# Antibody variants against human DDX59

The target, from the probable ATP-dependent RNA helicase DDX59: NVRQIILWVEDPAKKKKLFEILNDKKLFKPPVLVFVDCKLGADLLSEAVQKITGLKSISIHSEKSQIERKNILKGLLEGDYEVVVSTGVLGRGLDLISVRLVVNFDMPSSMDEYVHQIGRVGRLGQNGTAITFINNNSKRLFWDIAKRVKPTGSILPPQLLNSP

The starting antibody Fv: VH: QVQLQESGPGLVKPSQTLSLTCTVSGYTFTDYNIHWVRQAPGQGLEWMGIINPSGGHTSYAQKFKDRLTISKDTSKNQVVLTMTNMDPVDTATYYCARLHFDFSQLYFDYWGHGTLVTVSS VL: DIVMTQTPLSLPVTPGEPASISCRASQSVSRYLAWYQQKPGQAPRLLIYDASNRATGIPPRFSGSGYGTDFTLTINNIESEDAAYYFCQQRSDYPLTFGEGTKVEIK

Predicted complex (target, then binder):
């Protein structure tokens, strides 16, 4: 069972919000997977996480070899990395990974991808949390997000609910 | 005032190693990543690689991976491009550029003036 | 590599009139496209980031639009100082790639 939290976060505030989540003892449950939608963003954000929070962090995306990606994901599960920042198109090795917290730093471009990404959270009878940052850049998906998340009882941002 | 300035030799012979320096001022050196971009005469711009001066982490375009090194000297606020085995096709104006460090707004906000490097016998 | 194709490559303009430059990506780059201006002998200057946002200090006669593969830079009320090279740049995927540039010249 996945707790889905939707936060309204404008693009300039996303970094600060992520650091707040990673420092929040109630939310931060390593291993953590953070999704972004470009490779440069993954590299920069993982470096910032390590610099600012001291957590062991690395990026993963398709510029890394298949062997490197497998080793990074293994390290995440074994505690060599507490946070991995990944692009959403990475796919294969990620399908086998189960983590305790997912943060969609960037909202995926489709609901199919959203479901896939939050599916990395908790399995084998454990719970997990998926936190997603949303703003007007994802306006096309507001209806679908509300439809999926509202039955879970989570409070949705008013900016999303008040959008036509 | 944010400034970036490239310096180095204007002429390099084929097979020699190029070394270019990007000196920055007007901001905290370790807060922003530095990229190298080149522009051959009459051609478009070509991204070469990036360094994070805080920890020295680098990434390179595949085309340059075997002969390009980007390094830093924090005490001098400098980033250094080193490229081995220069060839006449590498003749270009070389720029350093600072990456705006707002994760959702990644773009080059300040560029150096560029330095022309000619590779010729 | 994502190929960025600009049209036209040369654009003669008359002051006071609008001009448009097109940039097409070989695959989707979402909104992750920037526009730069480069005057002769000068460093490039950021005009537009993320397809449509003007950078600080850029006059409102510059505007950008587009998403995915097709992007446009529009310059309204061309001024003589706008004679320059203009190029787009994607940041969606490595390597970061640029359009070939469009030379804007006053007629």
């Amino acid at each position: 069972n996945v707790r889905q939290i939707i936060l309204w976060v404008e693009d300039p505030a996303k970094k600060k919000k992520l650091f707040e989540i990673l420092n929040d003892k109630k939310l931060f449950k390593p291993p953590v997977l953070v999704f972004v939608d470009c490779k440069l963003g993954a590299d920069l954000l993982s470096e910032a996480v390590q610099k600012i929070t001291g957590l062991k962090s690395i990026s993963i995306h398709s510029e890394k070899s298949q062997i490197e990606r497998k080793n990074i994901l293994k390290g995440l599960l074994e505690g060599d990395y507490e946070v991995v920042v990944s692009t959403g198109v990475l796919g294969r090795g990620l399908d086998l990974i189960s983590v305790r917290l997912v943060v969609n730093f960037d909202m995926p471009s489709s609901m199919d991808e959203y479901v896939h990404q939050i599916g990395r959270v908790g399995r084998l009878g454990q719970n997990g949390t998926a936190i997603t940052f949303i703003n007007n850049n994802s306006k096309r998906l507001f209806w679908d997000i509300a439809k999926r998340v509202k039955p879970t009882g989570s409070i949705l941002p008013p900016q999303l609910l008040n959008s036509p | 005032q944010v400034q970036l300035q490239e310096s180095g030799p204007g002429l390099v012979k084929p097979s020699q190693t190029l070394s270019l320096t990007c000196t920055v001022s007007g901001y905290t050196f370790t807060d922003y990543n530095i990229h190298w971009v080149r522009q051959a005469p009459g051609q478009g711009l070509e991204w070469m690689g990036i360094i994070n001066p805080s920890g020295g982490h680098t990434s390179y375009a595949q085309k340059f991976k075997d002969r390009l090194t980007i390094s830093k000297d924090t005490s001098k606020n400098q980033v250094v491009l080193t490229m081995t085995n220069m060839d006449p096709v590498d003749t270009a104006t070389y720029y350093c550029a600072r990456l705006h460090f707002d994760f959702s707004q990644l773009y080059f906000d300040y560029w150096g003036h560029g330095t022309l490097v000619t590779v010729s016998s | 590599d994502i190929v960025m194709t600009q049209t036209p490559l040369s654009l003669p303009v008359t002051p006071g009139e609008p001009a448009s430059i097109s940039c097409r990506a070989s695959q989707s780059v979402s909104r992750y496209l920037a526009w730069y201006q480069q005057k002769p002998g000068q460093a490039p200057r950021l005009l537009i980031y993320d397809a449509s946002n003007r950078a600080t200090g850029i006059p409102p006669r510059f505007s950008g639009s587009g998403y995915g593969t097709d992007f446009t830079l529009t310059i309204n009320n061309i001024e003589s100082e706008d004679a320059a090279y203009y190029f787009c740049q994607q940041r969606s995927d490595y390597p970061l790639t640029f359009g070939e540039g469009t030379k804007v010249e006053i007629k």

Numbering is sequential along each chain. Antibody residues are marked heavy-chain or light-chain; all others belong to the target.

The largely helical site has a hydrophobic patch, including Leu40 and Leu44, bordered by charges. Heavy-chain Leu99, Phe103 and Leu106, all in CDR-H3, cover the patch. Around it, salt bridges join heavy-chain Asp31 to Lys51, light-chain Arg31 to Asp11, and light-chain Asp93 to Lys39.

All structures and binding effects here are computed, not measured. Each trial alters the incumbent, the best design so far.

## Trial 1: heavy-chain His57Arg, light-chain Arg31His

Would these changes hurt binding?

Result: Yes, they are predicted to hurt badly, so the starting design stays. Heavy-chain His57 in CDR-H2 only grazes Glu47, whereas light-chain Arg31 in CDR-L1 pairs with Asp11 and touches Asn137. Shorter, mostly neutral histidine may forfeit that salt bridge, but the variant cannot be placed reliably, and either change could be responsible.

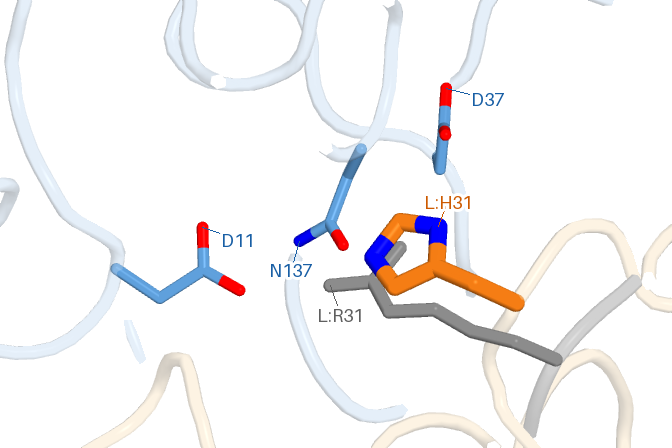
Light-chain Arg31His near Asp11, Asp37 and Asn137, with the old side chain gray, the new orange and target residues blue. The close-ups each come from a single predicted structure, whose polar contacts are dashed; only those that persist from model to model count as bonds in the text.

## Trial 2: heavy-chain Ser104Tyr and Leu106Asp

Does this CDR-H3 pair raise affinity?

Result: No, predicted affinity is about unchanged, and the incumbent stays. Heavy-chain Tyr104 rests against Pro12, giving up serine's hydrogen bond to the Asp11 backbone. Heavy-chain Asp106 keeps leucine's Leu44 contact but trades Leu40 for a salt bridge with Lys15. Heavy-chain Phe103 also loses packing, so gains and losses may cancel.

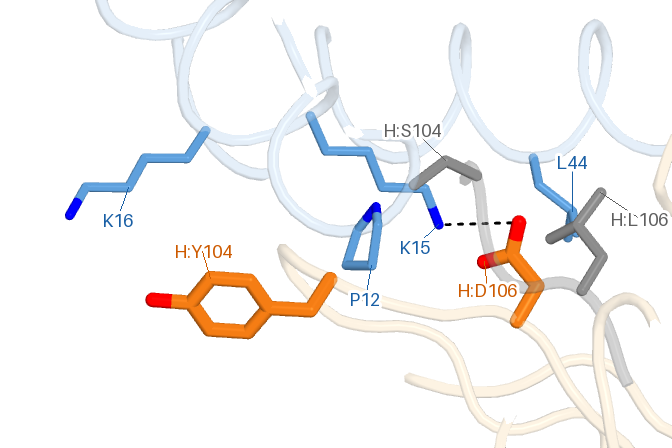
Heavy-chain Leu106Asp and Ser104Tyr near Pro12, Lys15 and Leu44, with the old binder overlaid on the new pose.

## Trial 3: heavy-chain Ser54Asp and Leu106Lys

What is the net effect of adding these charges?

Result: A large predicted loss, so neither is kept. Heavy-chain Ser54 in CDR-H2 scarcely reaches Lys51, while heavy-chain Leu106 covers Leu40 and Leu44. No dependable pose emerges, but lysine plausibly suits neither those leucines nor the nearby positive Lys15.

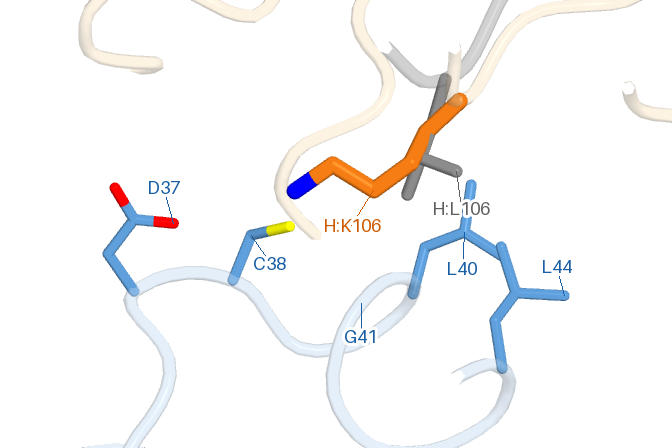
Heavy-chain Leu106Lys near Leu40, Gly41 and Leu44.

## Trial 4: heavy-chain Phe101Trp and Leu106Glu

Would these CDR-H3 changes weaken the antibody's hold?

Result: No, they should help, and this variant becomes the incumbent. Heavy-chain Trp101 lies against Lys15 and Ala48, where phenylalanine only brushed Lys15. Heavy-chain Glu106 leaves Leu40, retains Leu44 and forms a salt bridge with Lys15. Heavy-chain Phe103 shifts from Leu44 and Ala48 to Phe19. A broader ring and an opposite charge both seem suited to Lys15, though their contributions cannot be separated.

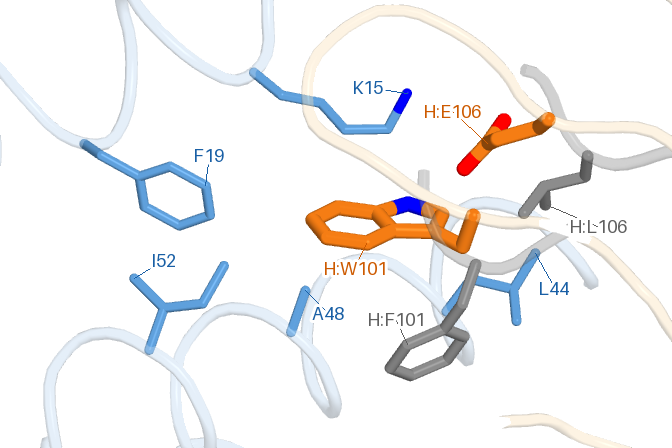
Heavy-chain Leu106Glu and Phe101Trp near Lys15, Leu44 and Ala48, with the old binder overlaid on the new pose.

## Trial 5: heavy-chain Glu106Leu, light-chain Leu96Lys

Is this a gain-of-affinity pair?

Result: No, predicted affinity falls sharply, and the incumbent stands. Leucine cannot keep the salt bridge from heavy-chain Glu106 to Lys15, and light-chain Lys96 puts a charge where CDR-L3 meets hydrophobic Leu40. Either could be costly; the new contacts are too uncertain to say.

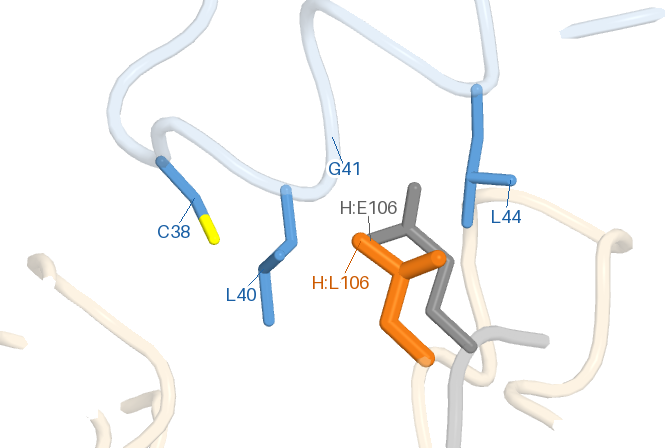
Heavy-chain Glu106Leu near Cys38, Leu40 and Leu44, with the old binder overlaid on the new pose.

## Trial 6: heavy-chain Gln105Ile

What does this CDR-H3 change do to binding overall?

Result: A predicted loss, so it is dropped. Glutamine grazes Lys15, while isoleucine makes no lasting contact. Other contacts reshuffle, and light-chain Ser92 loses its backbone hydrogen bond to Lys39. Isoleucine, branched next to the backbone, may constrain the loop unfavorably.

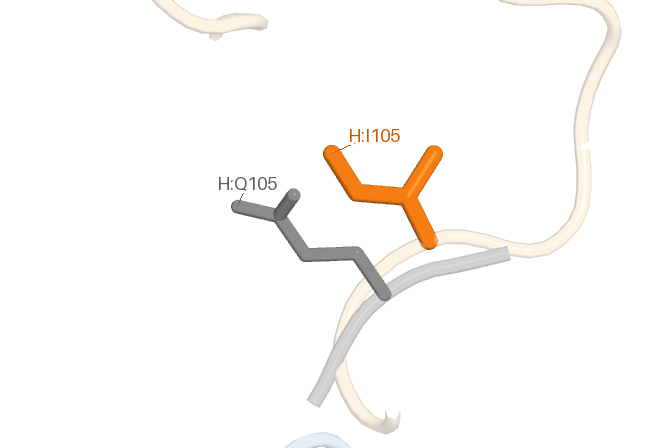
Heavy-chain Gln105Ile, with no target residue close enough to draw.

## Trial 7: light-chain Arg31Tyr

Would tyrosine here hurt binding?

Result: No, it likely has no real effect, and arginine stays. Arginine forms salt bridges with target Asp11 and Asp106 but sits near positive Lys14. Tyrosine lies against Asp11 and Lys14 and hydrogen-bonds to target Asp106. New packing and reduced repulsion may offset the lost bridges.

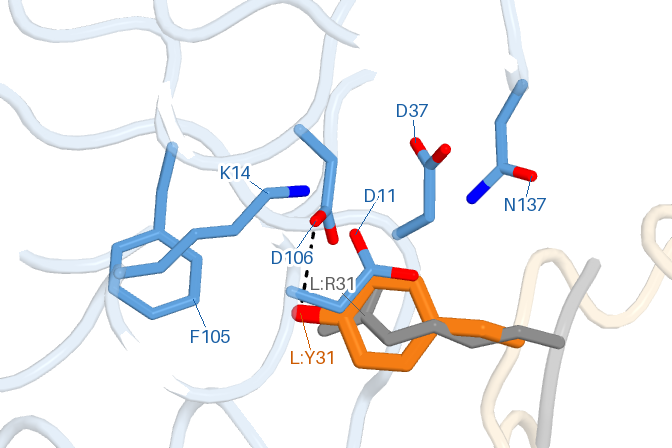
Light-chain Arg31Tyr near target Asp11, Lys14 and Asp106.

## Trial 8: heavy-chain Glu106Leu, light-chain Arg31Glu

Do these changes improve affinity?

Result: No, computed affinity drops steeply, and both are discarded. Heavy-chain Leu106 cannot pair with Lys15, and light-chain Glu31 puts an acid where arginine paired with target Asp11 and Asp106. Lost attraction and added repulsion are plausible causes, though no trustworthy pose confirms them.

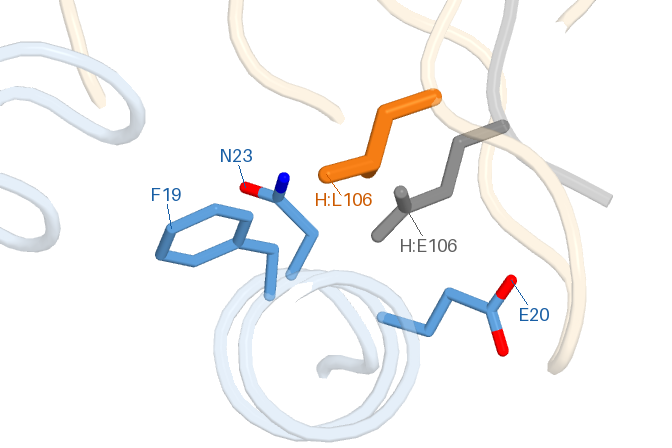
Heavy-chain Glu106Leu near Phe19, Glu20 and Asn23, with the old binder overlaid on the new pose.

## Trial 9: heavy-chain Gln105Gly

What is the net effect of removing this side chain?

Result: A large predicted gain, giving a new incumbent. Glutamine hardly reaches Lys15, but glycine hydrogen-bonds to it through the backbone. Glycine's flexibility may let CDR-H3 adopt a shape that glutamine and isoleucine disfavor.

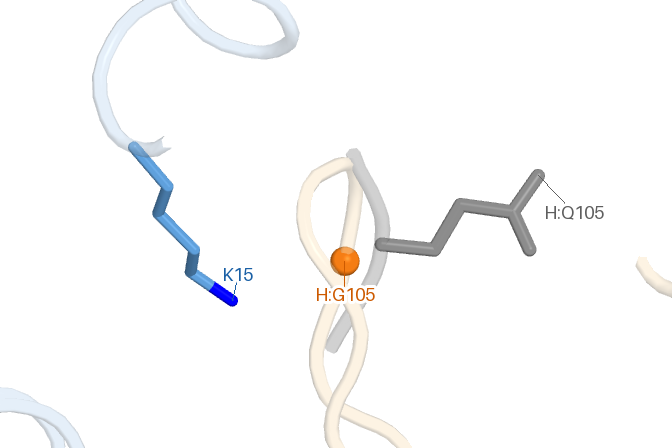
Heavy-chain Gln105Gly beside Lys15.

## Trial 10: light-chain Asp93Gln

Would neutralizing this CDR-L3 residue weaken binding?

Result: No, little effect is expected, and the incumbent remains. The salt bridge with Lys39 becomes a hydrogen bond, with packing preserved. Removing a negative charge near Glu63 may compensate.

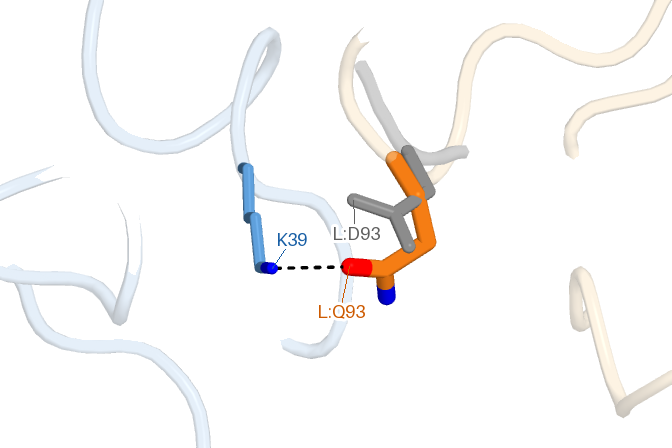
Light-chain Asp93Gln beside Lys39.

## Trial 11: heavy-chain Asn33Tyr

Is this CDR-H1 change a gain in affinity?

Result: No, modelled affinity holds level, so it is not kept. In the incumbent, asparagine only skims Leu44 and Glu47. Tyrosine presses against both and Leu40, and hydrogen-bonds to Glu47. Losses elsewhere, including heavy-chain Phe103 against Ile52, may cancel the benefit.

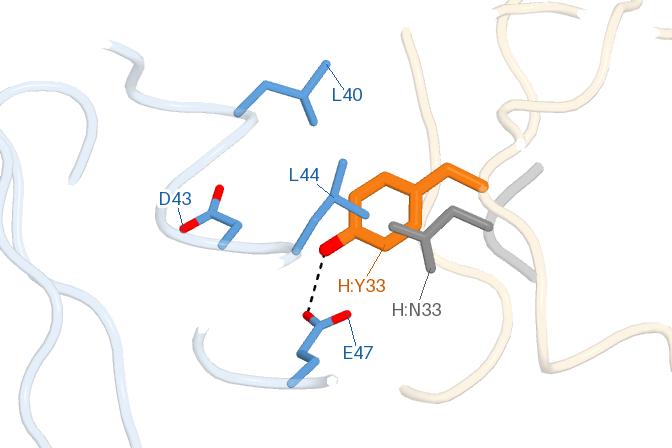
Heavy-chain Asn33Tyr near Leu40, Leu44 and Glu47.

## Trial 12: heavy-chain Asn33Lys

What is the net effect of lysine instead?

Result: Essentially none is predicted, and the incumbent stays. Reaching farther than asparagine, lysine lies along Leu44 and pairs with Glu47. However, heavy-chain Asn52 loses its hydrogen bond to Glu47 and heavy-chain Asp31 its bridge to Lys51, suggesting an even trade.

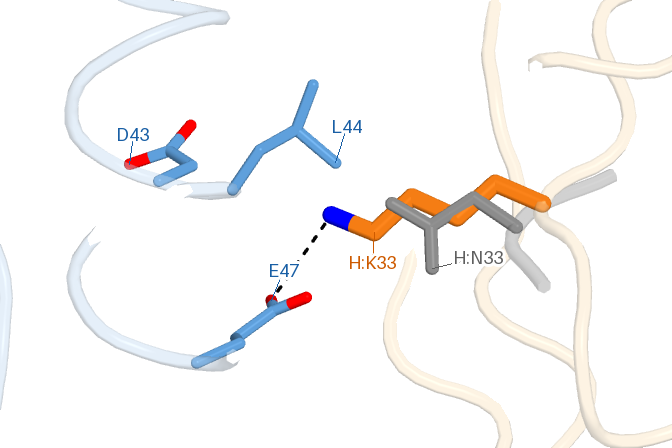
Heavy-chain Asn33Lys near Asp43, Leu44 and Glu47.

## Trial 13: heavy-chain Asn33Trp

Would tryptophan here hurt binding?

Result: No, it should help slightly, and it is carried forward. Where asparagine made only glancing contact, tryptophan covers Leu40, Asp43 and Leu44 and hydrogen-bonds to Glu47. Unlike tyrosine and lysine, it leaves heavy-chain Glu106 packed against Lys15, which may explain its small edge.

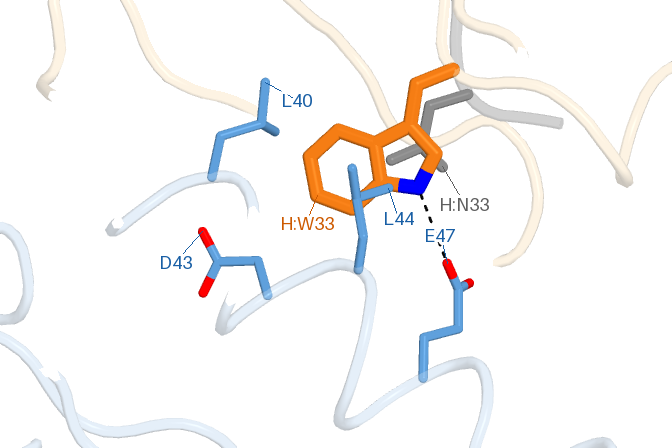
Heavy-chain Asn33Trp near Leu40, Asp43, Leu44 and Glu47.

## Trial 14: heavy-chain Asn52Lys

Does this CDR-H2 change increase affinity?

Result: No, predicted affinity is about the same, so asparagine stays. Its hydrogen bond to Glu47 gives way to packing and a salt bridge. The contacts do not explain why this brings no gain.

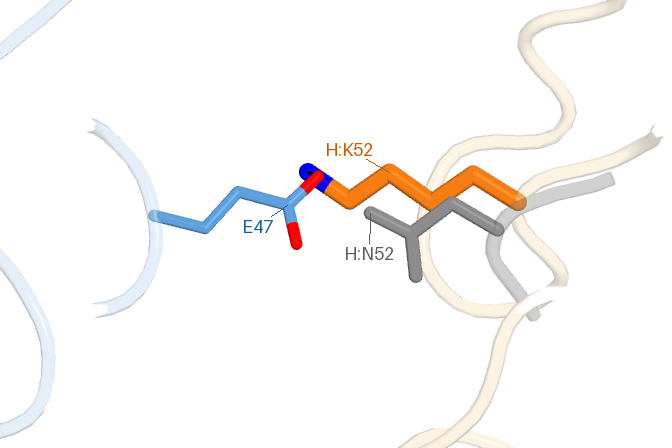
Heavy-chain Asn52Lys beside Glu47.

## Heavy-chain Asn33Trp, Phe101Trp, Gln105Gly and Leu106Glu together

The best design, from trial 13, carries these four changes and is predicted to bind far better than the start.

Its sequence: VH: QVQLQESGPGLVKPSQTLSLTCTVSGYTFTDYWIHWVRQAPGQGLEWMGIINPSGGHTSYAQKFKDRLTISKDTSKNQVVLTMTNMDPVDTATYYCARLHWDFSGEYFDYWGHGTLVTVSS VL: DIVMTQTPLSLPVTPGEPASISCRASQSVSRYLAWYQQKPGQAPRLLIYDASNRATGIPPRFSGSGYGTDFTLTINNIESEDAAYYFCQQRSDYPLTFGEGTKVEIK

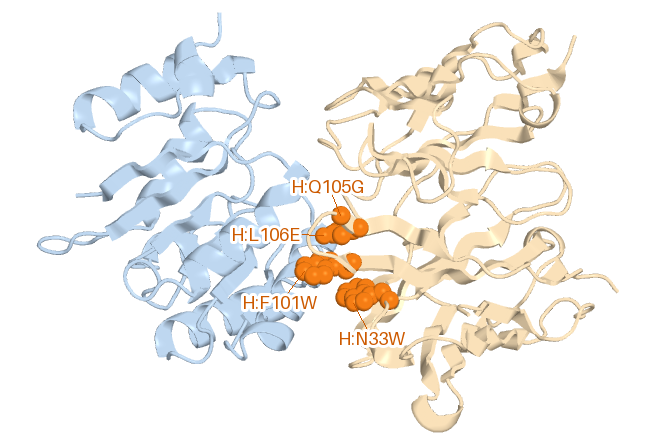
The final complex, with the target pale blue, the binder pale orange and side chains that differ from the start as orange spheres.

## What this target wants

The predictions favor surrounding Lys15 with CDR-H3: flexible glycine at heavy-chain 105 gives the clearest single gain, on top of the jointly introduced heavy-chain Trp101 and Glu106. They also favor hydrophobic cover over the Leu40 and Leu44 patch, supplied by heavy-chain Leu99 and Trp33 and light-chain Tyr94.

At the edges, light-chain 31 and 93 and heavy-chain 52 accept either a complementary charge or a suitable hydrogen-bonding side chain. The predictions disfavor isoleucine at heavy-chain 105. From paired changes only, they also caution against lysine or a return to leucine at heavy-chain 106, lysine at light-chain 96, and histidine or glutamate at light-chain 31.